The target is dihydrofolate reductase from a Bacteroidales bacterium.

Target sequence: MNNIRNITLIAVVGNHFELGYQNRLLCHLPKDLHHFKSLTLNHTVVMGRKTWDSLPIKPLPQRRNIVLSRRQQLTLSGAEVFNSINEILAATQNEPELFIIGGASIYQLFLPLANKLHLTRVLSDFRADVYFPEIDFNAWQLVHEAKVPKEKENPYNFTFQTYEAKATID

Starting minibinder sequence: MEEAQKYVEKKLKKIIKKLGIDEKDVNPYIFPQNEGKYWKAALIDKETNEIVKIIHLKYDPEEQ

Every structure and outcome described here is a computational prediction, and no binding has been measured.

## Mutant 1

If Y29K, I44L, I55M and H56V are made together, predicted binding is far poorer. In the starting design, the binder's strand residues Y29 and I44 both meet target N86, Y29 also packs against target N2 and L89, and H56 holds target T168 to D170. I55 only grazes the target. The mutant cannot be placed with confidence, so no single change can be blamed. The starting design remains the incumbent.

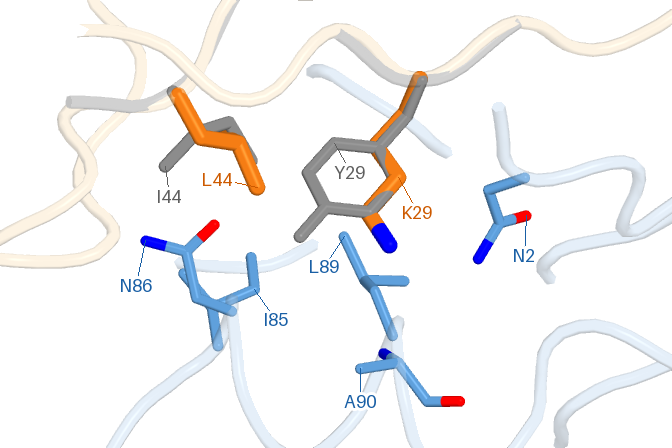
Y29K and I44L, overlaid on the earlier design's pose near target N86 and L89, with old side chains gray, new ones orange and target residues blue. Here and below, any dashes link polar atoms that lie close in one sampled model; the text goes by what most predictions agree on, which may be fewer bonds.

## Mutant 2

E50K is probably indistinguishable from the incumbent in predicted binding. Neither glutamate nor lysine at this binder loop position makes steady contact with the target, which may explain why reversing the charge matters little. The change is not kept.

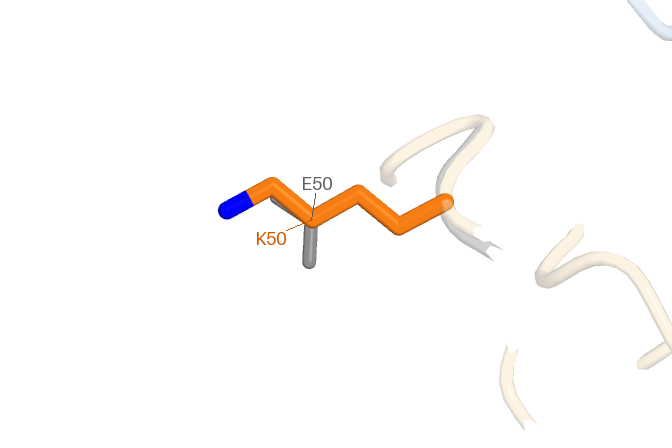
E50K, with no target residue near enough to draw.

## Mutant 3

For the Q5L, N27H, Y38M mutant, predicted affinity falls sharply. Q5, in the binder's helix, hardly reaches the target, but strand residues N27 and Y38 respectively hydrogen-bond to target N86 and pack against target A167 and I169. Replacing the small amide or the aromatic ring could be costly, though no reliable pose emerges to show how. The incumbent stands.

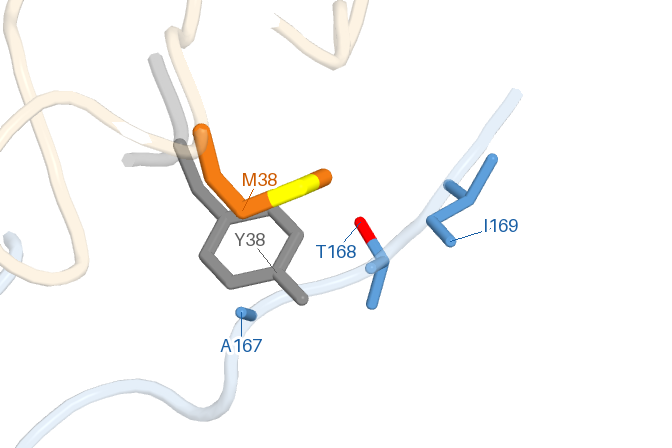
Y38M beside target A167, T168 and I169.

## Mutant 4

Introduced into the incumbent, H56T produces a large loss in predicted binding. On the binder's third strand, histidine lies against target T168, I169 and D170 and hydrogen-bonds to D170 through both side chain and backbone. Threonine keeps only the packing on T168. Its short, branched side chain appears unable to hold the target's C-terminal tail in place, and the change is rejected.

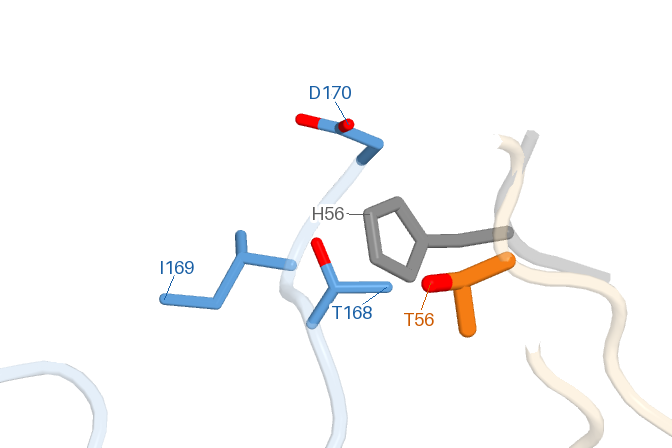
H56T beside target T168, I169 and D170.

## Mutant 5

The K40Y mutant looks like a large step backward in the prediction, and is discarded. From the binder's second strand, K40 hydrogen-bonds to the backbone of target P112 and A114. A flexible chain ending in an amine suits backbone carbonyls, and a bulky, rigid tyrosine probably cannot reach them in the same way. The mutant has no dependable pose against which to check this.

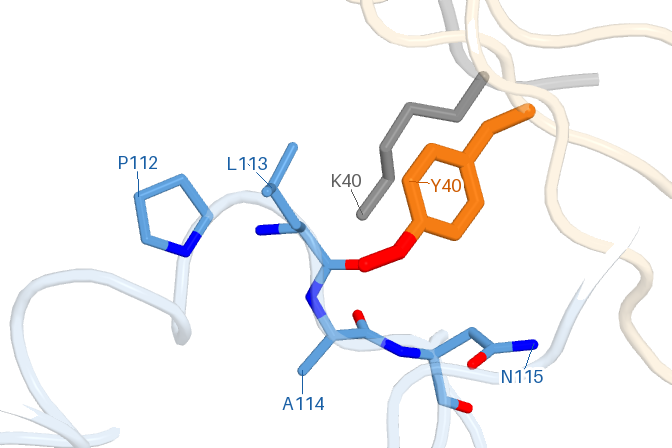
K40Y beside target P112 to N115.

## Mutant 6

If V8T, P28T and Y29W are made, binding is expected to be better. Binder positions 8 and 28 make no steady target contact before or after. W29 keeps a hydrogen bond to target N86 and packs along the target helix at N86, L89 and A90, giving up tyrosine's contacts with target N2 and the N86 backbone. Binder K40 also gains contact with target L113, while binder E9 leaves target M1. The broader ring is a plausible source of the gain, though it is not tested alone. This mutant becomes the incumbent.

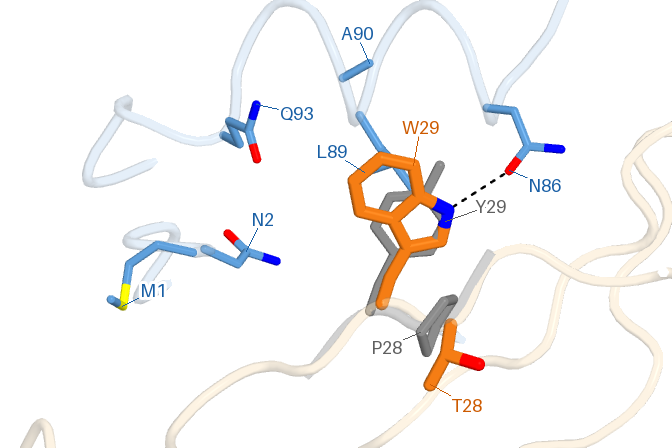
Y29W and P28T near target N2, N86, L89 and A90.

## Mutant 7

With Q33D, H56I and K58Y, predicted binding is probably far looser than the incumbent's. Binder Q33 only brushes target N115, whereas H56 and K58 both engage the target's tail, K58 by packing on I169. The model finds no trustworthy pose. Isoleucine's lack of a polar side chain may contribute, but the other changes could too, and none is kept.

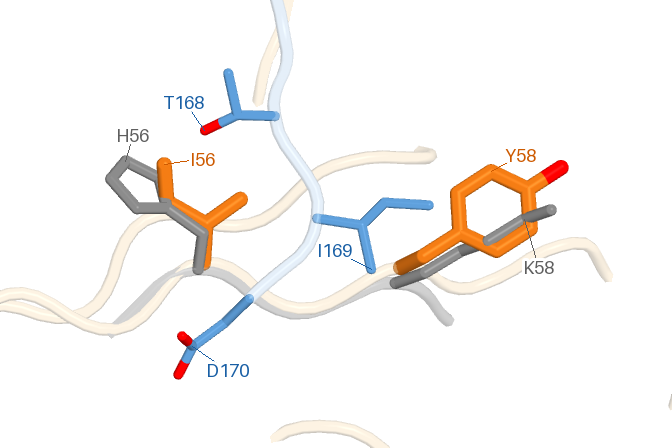
H56I and K58Y beside target T168, I169 and D170.

## Mutant 8

For F31M, predicted affinity falls relative to the incumbent. F31, on the binder's first strand, packs against target N2, I4, I7 and L89. Methionine keeps I4 and reaches L113 but loses the rest, and new contacts between the binder's helix and the target's N-terminus do not compensate. This largely hydrophobic patch seems better filled by a flat ring than by a flexible chain, so F31 stays.

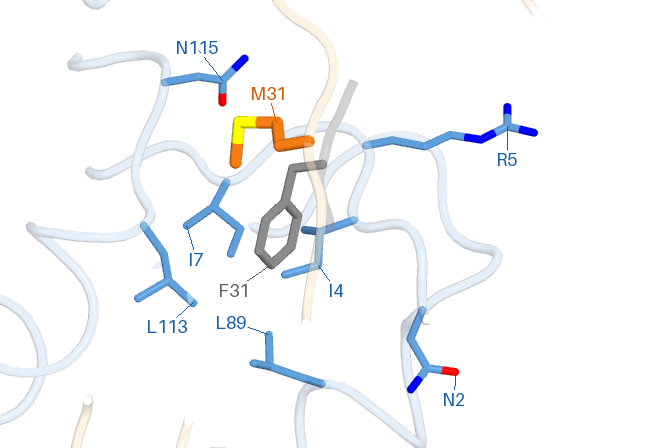
F31M among target I4, I7, L89 and L113.

## Mutant 9

Introduced into the incumbent, N27P produces a large loss in modelled binding. The binder's asparagine packs and hydrogen-bonds against target N86, which proline scarcely touches. The pose shifts, binder W29 loses its packing on N86, and binder K40 leaves target L113. Proline offers no hydrogen-bond donor and fits poorly in a strand, either of which could explain the loss. N27 is retained.

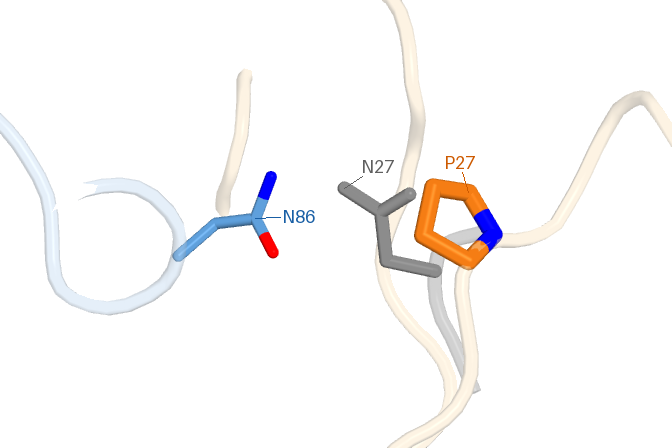
N27P beside target N86.

## Mutant 10

The Q5K, L12V, I30L, N49D mutant looks like an improvement in predicted binding. In a binder loop, N49 hydrogen-bonds to target S84 and N86. D49 instead forms a salt bridge with target R70, hydrogen-bonds to the backbone of I85 and N86, and packs against R70, S84 and I85. A carboxylate suits both the arginine and the backbone amides at the start of this target helix, making it the likeliest contributor, although it is not isolated. Binder positions 5 and 12 make little or no contact, and position 30 loses a backbone hydrogen bond to target N2 in this model. All these changes are carried forward.

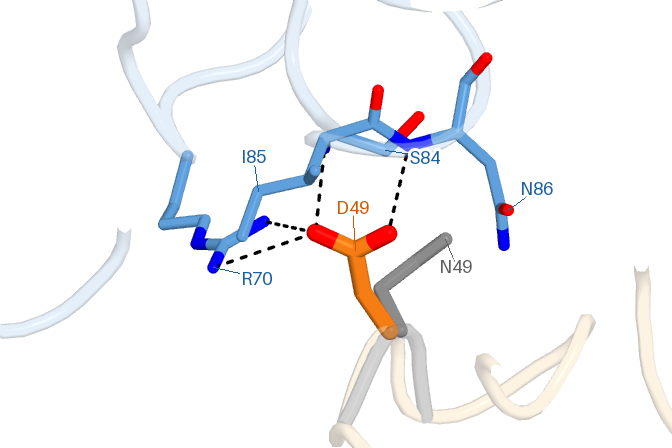
N49D beside target R70, S84, I85 and N86.

## Mutant 11

If K5H is made, binding is likely to be better, according to the prediction. Lysine in the binder's helix only skims target N2, whereas histidine packs against target M1. The ring may offer the methionine a firmer surface than a mobile lysine does. H5 joins the incumbent.

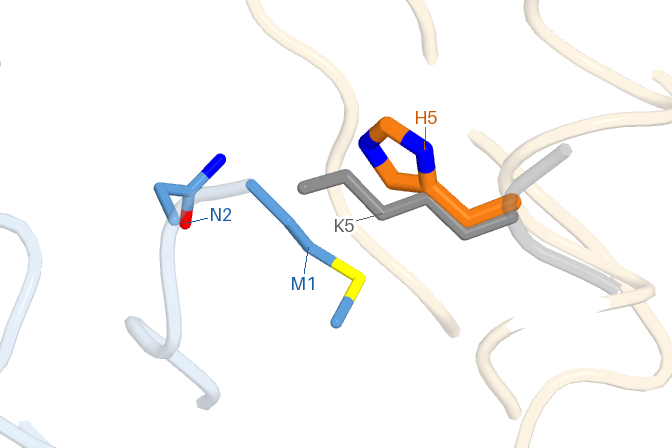
K5H near target M1 and N2.

## Mutant 12

The combination of H5D, L30I and L57A is probably looser than the incumbent, as modelled. Binder D5 still packs on target M1, I30 adds packing there and has a backbone hydrogen bond to target N2, and position 57 remains marginal. These local contacts do not explain the loss. Elsewhere, binder H56 and K58 release target I169 and K40 loses its bond to target P112, which may matter more. The incumbent stands.

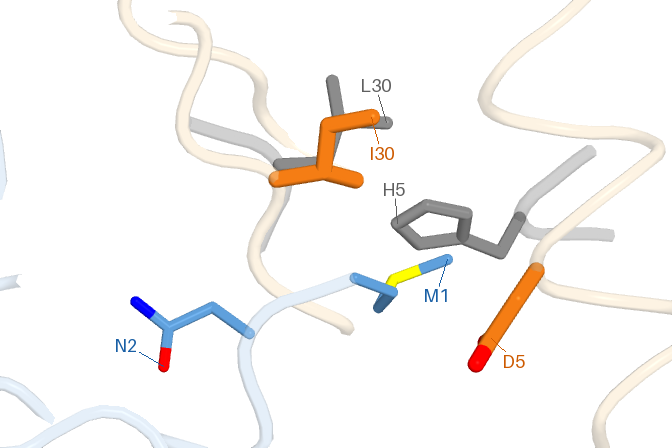
L30I and H5D near target M1 and N2.

## Mutant 13

For L57M, predicted affinity stays about level. Leucine and methionine at this position on the binder's third strand both just graze target T168, so the swap leaves the interface much as it was. It is not adopted.

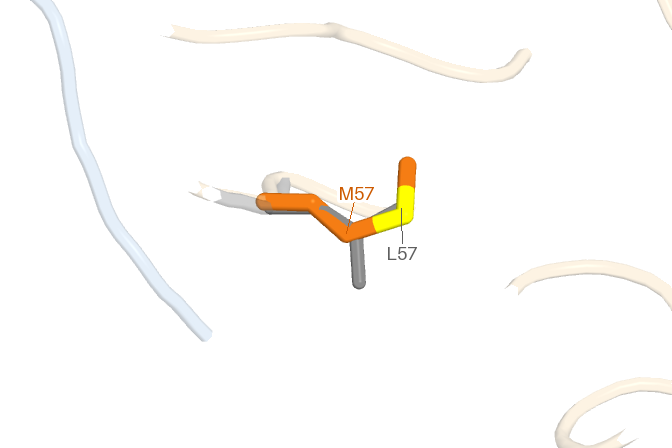
L57M, with no target residue within drawing range.

## Mutant 14

Introduced together, P32A, K40T and H56D produce a loss in predicted binding. In the binder, A32 gives up proline's packing on target R5, and T40 no longer bonds to the backbone of target P112, L113 and A114. D56 packs on target A167 in place of T168 to D170, perhaps repelled by the like charge of D170. New contacts from binder Q33 and N34 do not make up the difference. The effects cannot be separated, and the mutant is set aside.

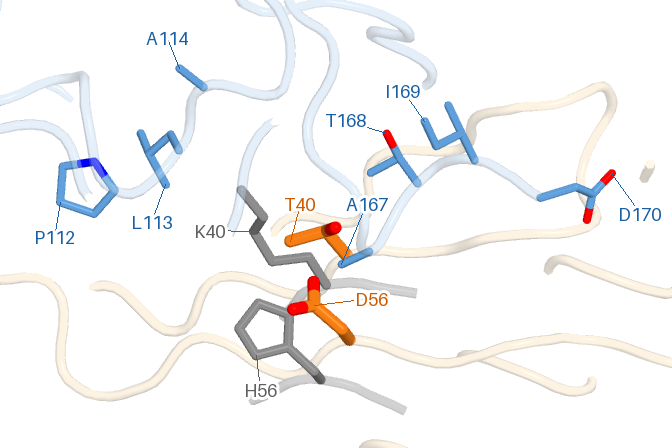
H56D and K40T near target P112 to A114 and A167 to D170.

## Mutant 15

The F31Y, A42S, I55D mutant looks like a large step backward in the model, and is not kept. Binder Y31 keeps target I7 and meets R5 but loses N2, I4 and L89, suggesting that a hydroxyl sits poorly in this patch. Binder positions 42 and 55 have little contact either way, yet H56, next to the new aspartate, loses target I169 and its backbone pairing with D170. Either disturbance could account for the result.

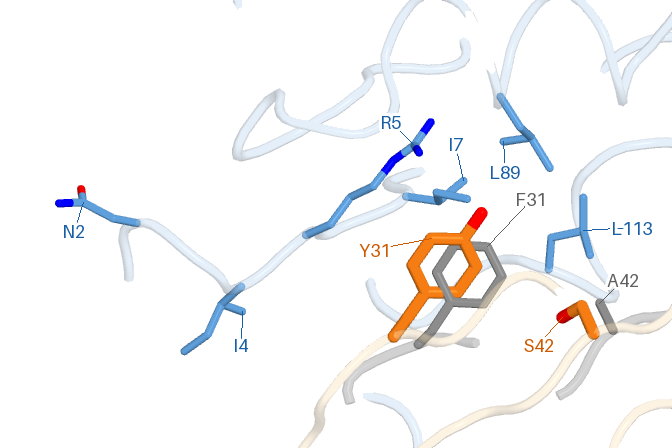
F31Y and A42S near target I4, I7, L89 and L113.

## Mutant 16

If L30I, D49N and H56N are made, predicted binding is poorer. Binder N56 preserves essentially all of histidine's contacts with the target's tail, while I30 loses the backbone hydrogen bond to target N2. Binder N49 gives up the salt bridge to target R70 and the backbone bonds to I85 and N86. This supports a role for D49 without proving it. The incumbent stands.

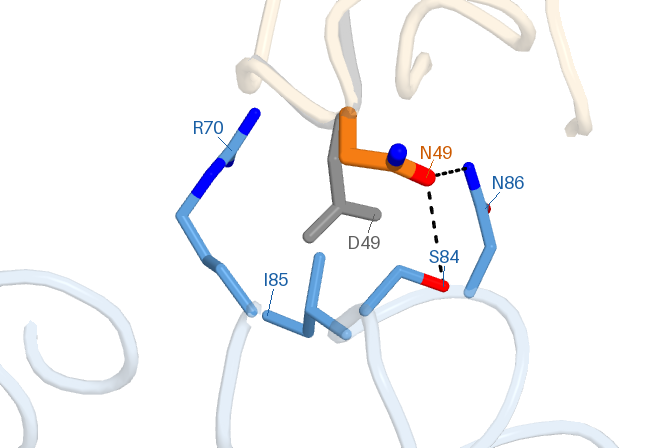
D49N beside target R70, S84, I85 and N86.

## The final design

The best design is mutant 11, which is predicted to bind far better than the start, with a confidently modelled interface. Relative to the start, it carries Q5H, V8T, L12V, P28T, Y29W, I30L and N49D.

Final sequence: MEEAHKYTEKKVKKIIKKLGIDEKDVNTWLFPQNEGKYWKAALIDKETDEIVKIIHLKYDPEEQ

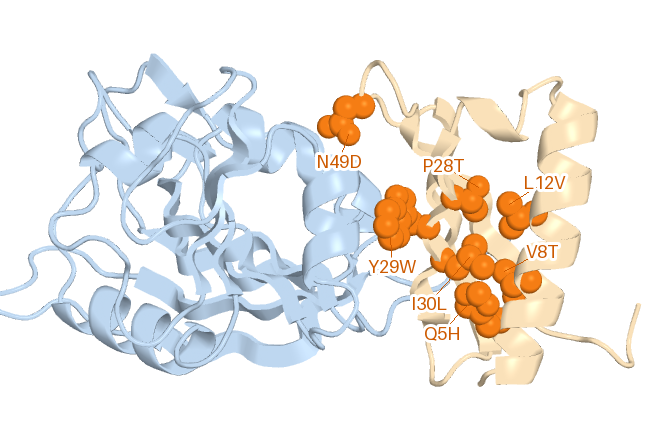
The final complex, with the target pale blue, the binder pale orange and side chains that differ from the start shown as orange spheres.

## What the target wants

The predictions favor a binder that surrounds target N86, with a small amide at binder position 27, tryptophan at 29 extending over target L89 and A90, and a carboxylate at 49 facing target R70 and the start of the helix. The support for W29 and D49 comes from combined changes. Phenylalanine at 31 suits the hydrophobic patch of target I4, I7 and L89, and histidine at 5 is preferred to lysine beside target M1.

The binder also appears to need lysine at 40 for the backbone of target P112 to A114, and a polar side chain at 56 that can hold target T168 to D170. Histidine is the best supported there; asparagine makes similar contacts, but only in a mutant predicted to bind less well. Binder Y38 and K58 add packing on target I169.

The predictions argue against proline at binder position 27, methionine at 31, tyrosine at 40 and threonine at 56, each unfavorable on its own. Tyrosine at 31 and valine, isoleucine or aspartate at 56 are suspect, though seen only in combination. Positions 50 and 57 tolerate the single changes tried, with no predicted gain.